# A minibinder sheet against a DUF3168 protein

A tryptophan on one of the target's strands marks this site, sharing it with two prolines, a leucine and stretches of accessible backbone. The target is a DUF3168 domain-containing protein from Pseudomonadota, and the 79-residue minibinder meets it mainly through a β-sheet. All structures and binding effects here are computed, not measured.

Target sequence: MSFEGDLRTLLAPLVAGRVYPDVSPDVPTYPLIIYQQVGGSAGWYVEKALPDQENSRVQVYVWDKTRGNAALIARQVEAAICASQFPAQPYGAFVALYEEDLKLYGTRQDFGIWHPR

Starting binder: SDSYFIKAKLSDEELEFFKRLAEKEVGQPITLKKVFQTKDGKYVALVYVYFDEDADSDVSGQMIFTKDGELLYKSESYR

Predicted complex (target, then binder):
């Protein structure tokens, strides 16, 4: 199972399976989760010592029609990742977002996650 | 495959050994949240938190050690 597949499986229960890489679908149903790998490196020395592992920085968005539900799901995302099979940490608390054109409330939170290459 | 971190199967003495190393590195007491080891037993990963009174903030962190206690990786983030 790939890391991306494991991540989708981990988060799917929170949003009825609506977990997508990078961008929303053209005709979305809310709530939904978007995830994106935005970097990740343990440095050359650590990567040499742990050649079968990778540290990914993953940015996770929640989008919904209400602020309260977006925030609730964001807290559930953090709890799920931190309780997962992966050594993982949040990078700070989630940041609240608002998409004016679509009138959507969102959150964004970054995580550092160790997983097999 | 031996590449995965799995839930650590360490004795209380081994856990204390790694906790003490992490606390020395951080400079204060920490709370271990989860401990992992690689399937081959060569590496130990600690996921921990502590409160930094100077910054008035919680800190989340990770460290990876060799089984013998060499620090290979540390990352911390303020909440």

Each trial makes two mutations in the parent, the best binder so far, so neither mutation's effect is isolated.

## Around the target's proline-bearing stretch

The first trial pairs V47F with R79K. Binder Val47 rests on target Pro87, while binder Arg79 forms a salt bridge with target Glu78 and touches Ala93. The pair is predicted to be deleterious. No reliable binding pose emerges, so crowding by phenylalanine is only a guess.

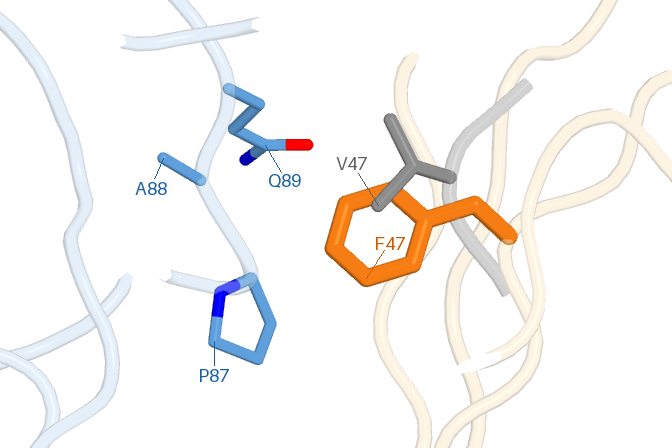
V47F near target Pro87, Ala88 and Gln89, with the old side chain gray, the new one orange and target residues blue. Only one of the repeated predictions is pictured each time, with dashes for its possible hydrogen bonds; the discussion ignores those that don't recur across predictions.

Next, F36W changes the binder ring lying on target Phe86 and Pro87, and R79H replaces the same arginine. This is predicted to destabilize the complex. Tryptophan keeps both partners and adds target Gln85, but histidine reaches only target Gly92. Losing the salt bridge may be the cost.

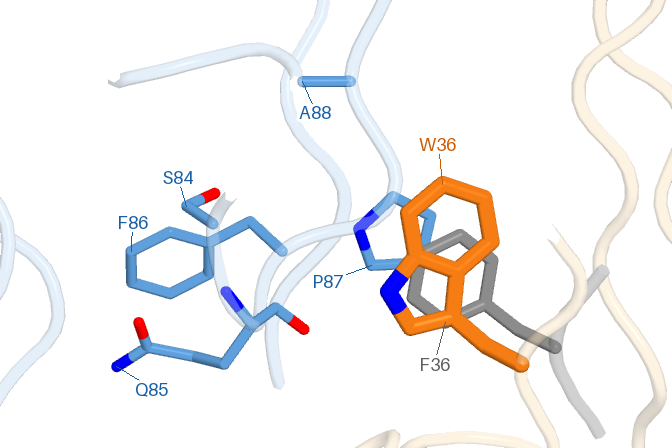
F36W beside target Gln85, Phe86 and Pro87.

A45E and S77E replace an alanine against target Pro87 and a serine that touches target Tyr91 and hydrogen-bonds to the Gly92 backbone. They are predicted to be very harmful. The binder cannot be placed with confidence; burying a carboxylate against proline would plausibly be expensive.

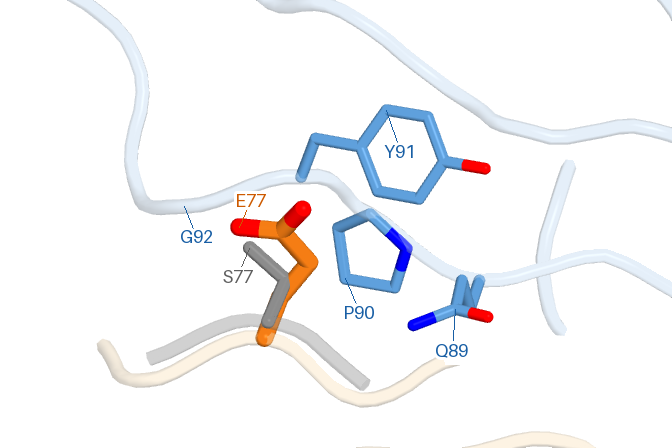
S77E with target Gln89, Pro90, Tyr91 and Gly92.

## The N-terminal loop and the sheet face

Binder Tyr4 leans on target Pro116, and binder Glu76 grazes target Gln89. Mutating them, Y4R with E76I, is predicted to be deleterious. The arginine keeps the proline contact and pairs with target Asp6, but binder Gln62 lets go of target Ala88 and Gln89, perhaps outweighing that gain.

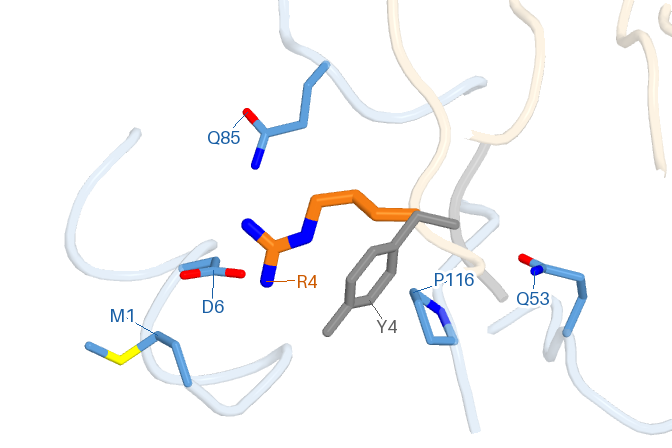
Y4R near target Asp6, Gln53 and Pro116.

K34S replaces a lysine that hydrogen-bonds to the target backbone at Ala83 and Ser84, and F36R replaces the ring on target Phe86 and Pro87. Strong destabilization is predicted. No dependable pose remains, possibly because serine is too short and arginine too polar for these jobs.

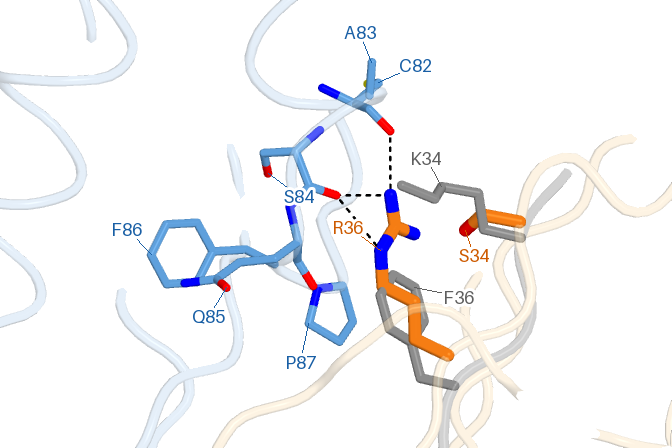
F36R and K34S along target Cys82 to Pro87.

Y4W revisits the contact with target Pro116, while Y73V changes a tyrosine lying against target Ala42, Val46 and Trp114. The combination is predicted to be harmful. The new tryptophan adds contacts, including target Phe86 and His115; valine keeps target Trp114 but trades Ala42 and Val46 for Trp44 and Leu50. That patch may need a broad ring.

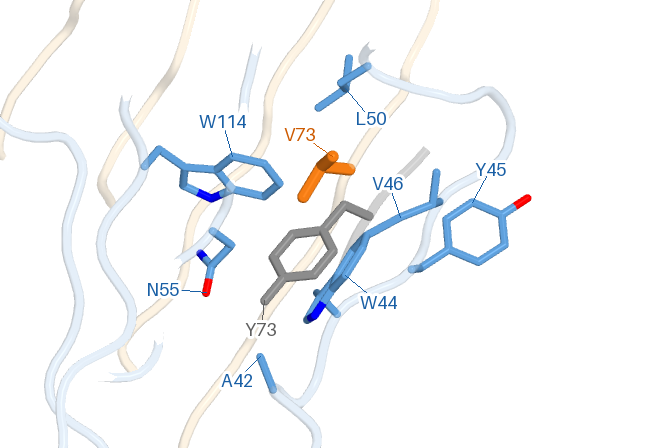
Y73V among target Ala42, Trp44, Val46, Leu50 and Trp114.

Binder Ser3 touches target Asp52 and makes a backbone hydrogen bond to Gln53. S3Y, combined with F36T over target Phe86 and Pro87, is predicted to be highly deleterious. The pose is uncertain, though threonine would presumably cover less of the proline than phenylalanine does.

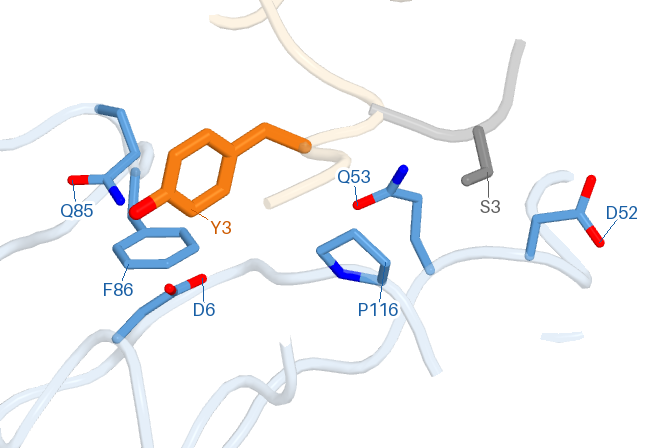
S3Y, laid onto the parent's pose, near target Asp52, Gln53 and Pro116.

S3N changes that serine again, alongside Q62M. Binder Gln62 contacts target Ala88 and hydrogen-bonds to Gln89 and the Gly112 backbone. The pair is predicted to stabilize the complex greatly and becomes the parent. Asparagine only brushes target Gln53, whereas methionine lies across target Pro87, Ala88, Gln89 and Trp114. A flexible nonpolar chain probably suits this spot better than an amide that must shed water.

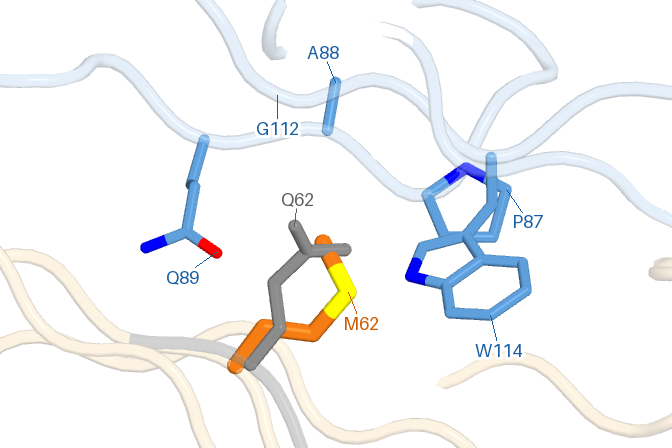
Q62M among target Pro87, Ala88, Gln89 and Trp114.

D2Y and N3F alter an aspartate with no lasting target contact and the asparagine just introduced beside target Gln53. They are predicted to be harmful. Tyrosine finds no steady partner, while phenylalanine meets target Asp52 and makes a backbone hydrogen bond to Gln53. Binder Tyr43 loses its bond to target Ala49, but others form, leaving no clear explanation.

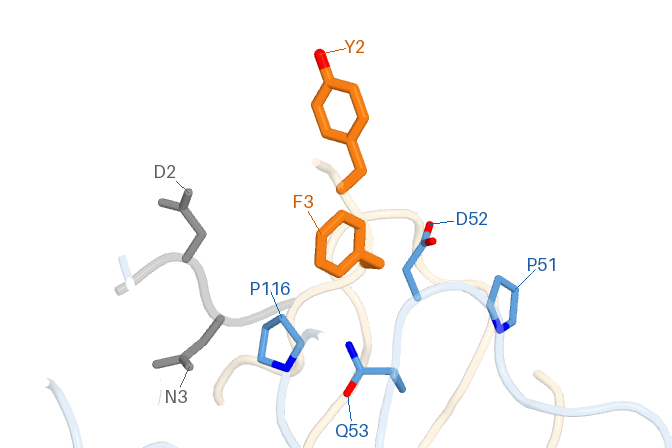
N3F and D2Y near target Asp52 and Gln53, with the parent laid onto the new pose.

## The strands flanking the hydrophobic center

Binder Ser60 and Ser75 both make backbone hydrogen bonds to target Gln89, and the former also touches target Pro90. S60T with S75K is predicted to be beneficial, and both are carried forward. Threonine sits on target Pro90 and bonds to its backbone. Lysine adds hydrogen bonds to target Ser41 and the Ala42 backbone and lies against Tyr45 and Tyr91, so its longer reach may contribute.

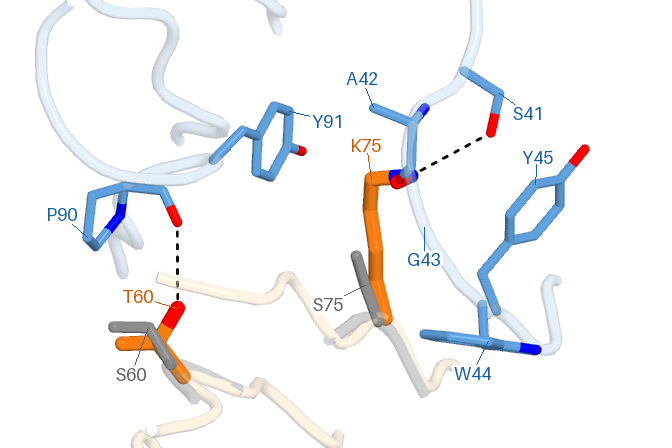
S75K and S60T with target Ser41, Ala42, Tyr45, Pro90 and Tyr91.

K34R changes the lysine bonded to the backbone of target Ala83 and Ser84, and Y73W the tyrosine now resting on target Glu47 and Trp114. The result is predicted to be helpful and becomes the parent. Arginine bonds to the target backbone at Cys82 and Ser84 while touching Ala83, and tryptophan spans target Ala42, Val46 and Trp114. A forked hydrogen-bond donor and a wider ring could both help.

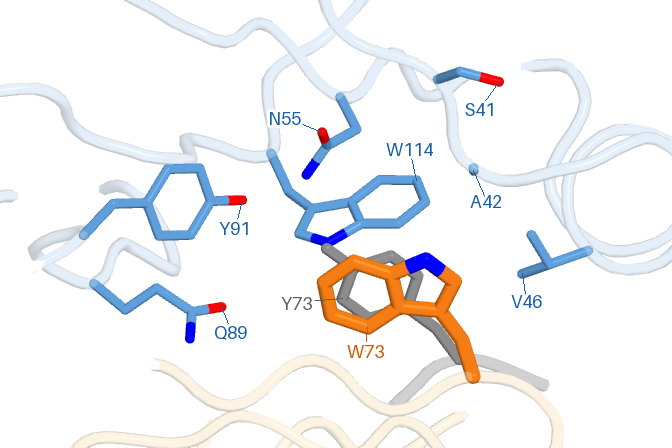
Y73W beside target Ala42, Val46 and Trp114.

F5N replaces a ring contacting target Leu50, Gln53, Pro87 and Trp114, while F36W returns over target Phe86 and Pro87. This trial is predicted to be strongly deleterious. The tryptophan retains its partners and bonds to the backbone of target Ser84, but asparagine makes no stable contact. Lost hydrophobic packing at binder position 5 is the likelier cause.

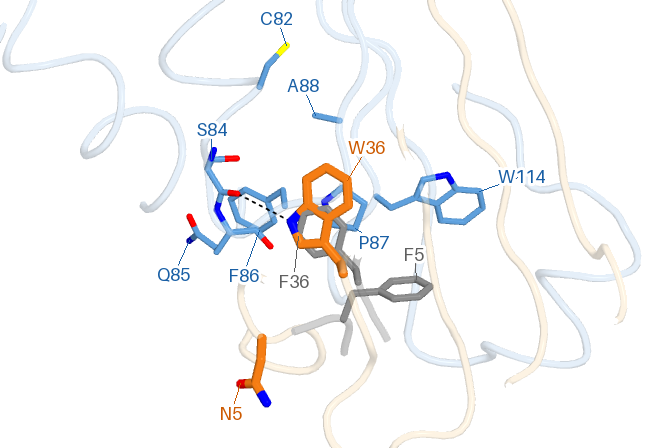
F36W and F5N near target Ser84, Phe86, Pro87 and Trp114.

F36Q alters the same contact with target Phe86 and Pro87, and L72M a leucine that skims target Val46 and Ala49. Together they are predicted to destabilize the complex markedly. Glutamine still touches the proline and bonds to the target backbone from Ser84 to Phe86; methionine touches target Lys48 and Leu50, pairing backbones with the former. These added bonds apparently cannot replace the ring's packing.

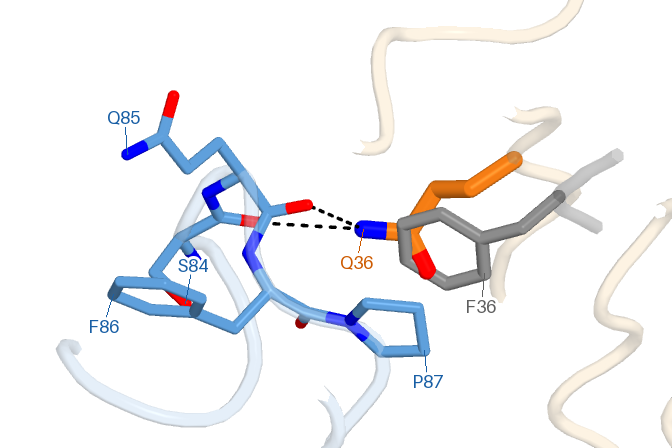
F36Q along target Ser84 to Pro87.

Binder Thr60 now rests on target Gln89 and Pro90, and binder Trp73 on target Ala42, Val46 and Trp114. T60Y with W73E is predicted to be very harmful. The binder shifts, with tyrosine against target Gln89, Tyr91 and Gly92, and glutamate retaining only target Trp114. Added bulk at one position and charge on a nonpolar patch at the other are both plausible causes.

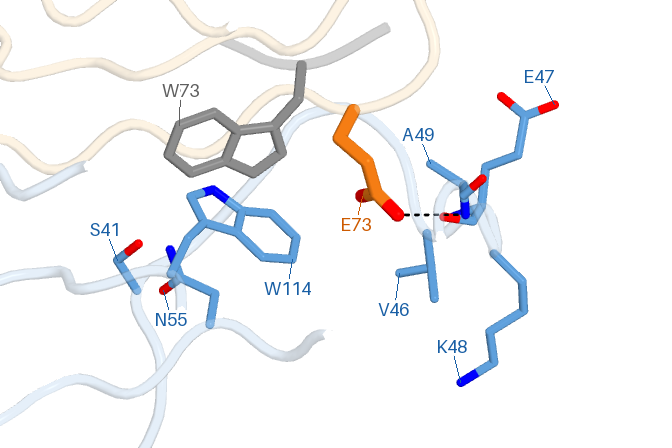
W73E near target Val46, Glu47 and Trp114.

R34F and W73T replace the arginine bonded to target Cys82 and Ser84 and the ring covering target Ala42, Val46 and Trp114. A strongly deleterious effect is predicted. There is no trustworthy pose to inspect, but phenylalanine cannot donate those hydrogen bonds, and threonine offers far less surface.

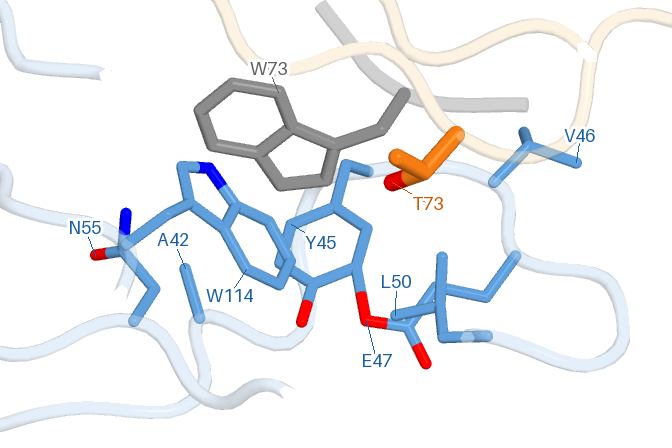
W73T with target Ala42, Val46 and Trp114.

## The chain ends and the proline contacts

D2Y changes the aspartate that lacks a steady partner, and R79L the arginine on target Glu78 and Ala93. The mutations are predicted to destabilize the complex. Tyrosine reaches target Asp52, and leucine touches only target Gly92. As with histidine, the missing salt bridge may matter.

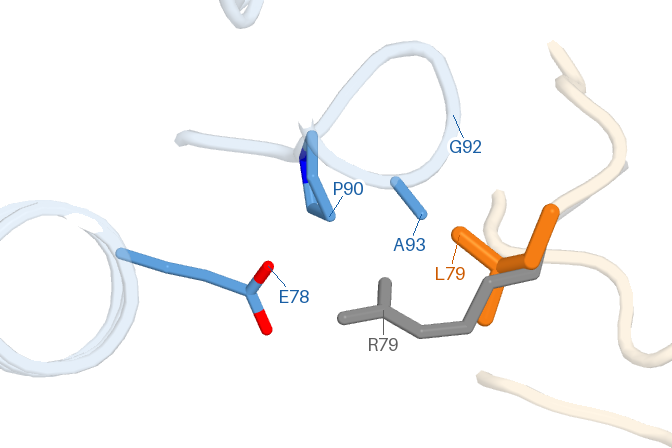
R79L near target Glu78, Gly92 and Ala93.

F36V and T60V put valines in place of the ring on target Phe86 and Pro87 and the threonine on target Gln89 and Pro90. They are predicted to be highly harmful. Each valine keeps only its proline contact, suggesting that ring area, the threonine hydroxyl or both are important.

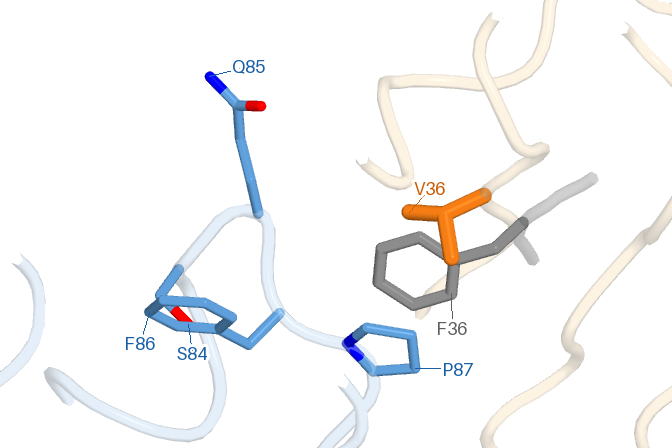
F36V beside target Phe86 and Pro87.

## The interface as a whole

The best design carries S3N, K34R, S60T, Q62M, Y73W and S75K, and is predicted to form a much more stable complex than the starting binder.

Final binder: SDNYFIKAKLSDEELEFFKRLAEKEVGQPITLKRVFQTKDGKYVALVYVYFDEDADSDVTGMMIFTKDGELLWKKESYR

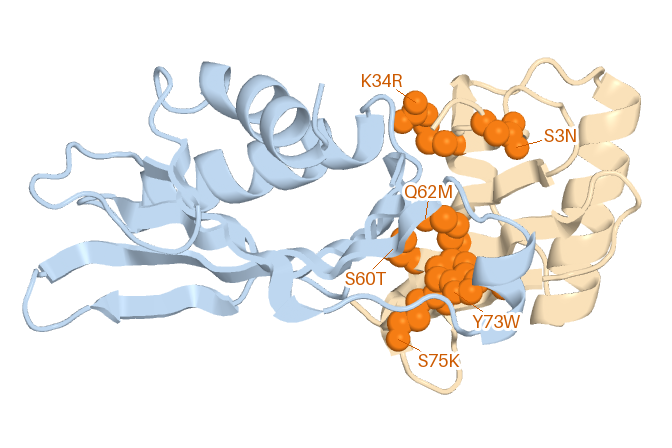
The final complex, target pale blue and binder pale orange, with side chains that differ from the start as orange spheres.

The predictions favor a hydrophobic center, with binder Phe5 and Met62 bridging target Pro87 and Trp114, and binder Ile64 against target Leu50 and Trp114. On the flanks they favor aromatic rings: tryptophan at binder position 73 and phenylalanine at 36, where every replacement, even tryptophan, belongs to a deleterious pair.

Around this center, they favor polar side chains with suitable reach: binder Arg34 toward the target backbone, binder Thr60 on target Pro90, binder Lys75 along target Gln89 and Tyr91, and binder Arg79 toward target Glu78. Charge alone may not suffice at 79, since the lysine variant also falls behind.

With the caution that all mutations come in pairs, the predictions argue against aromatic residues at binder position 3, small or charged replacements for the interface rings, and glutamates at 45 and 77 together. They give little support to trading nonpolar packing for extra hydrogen bonds.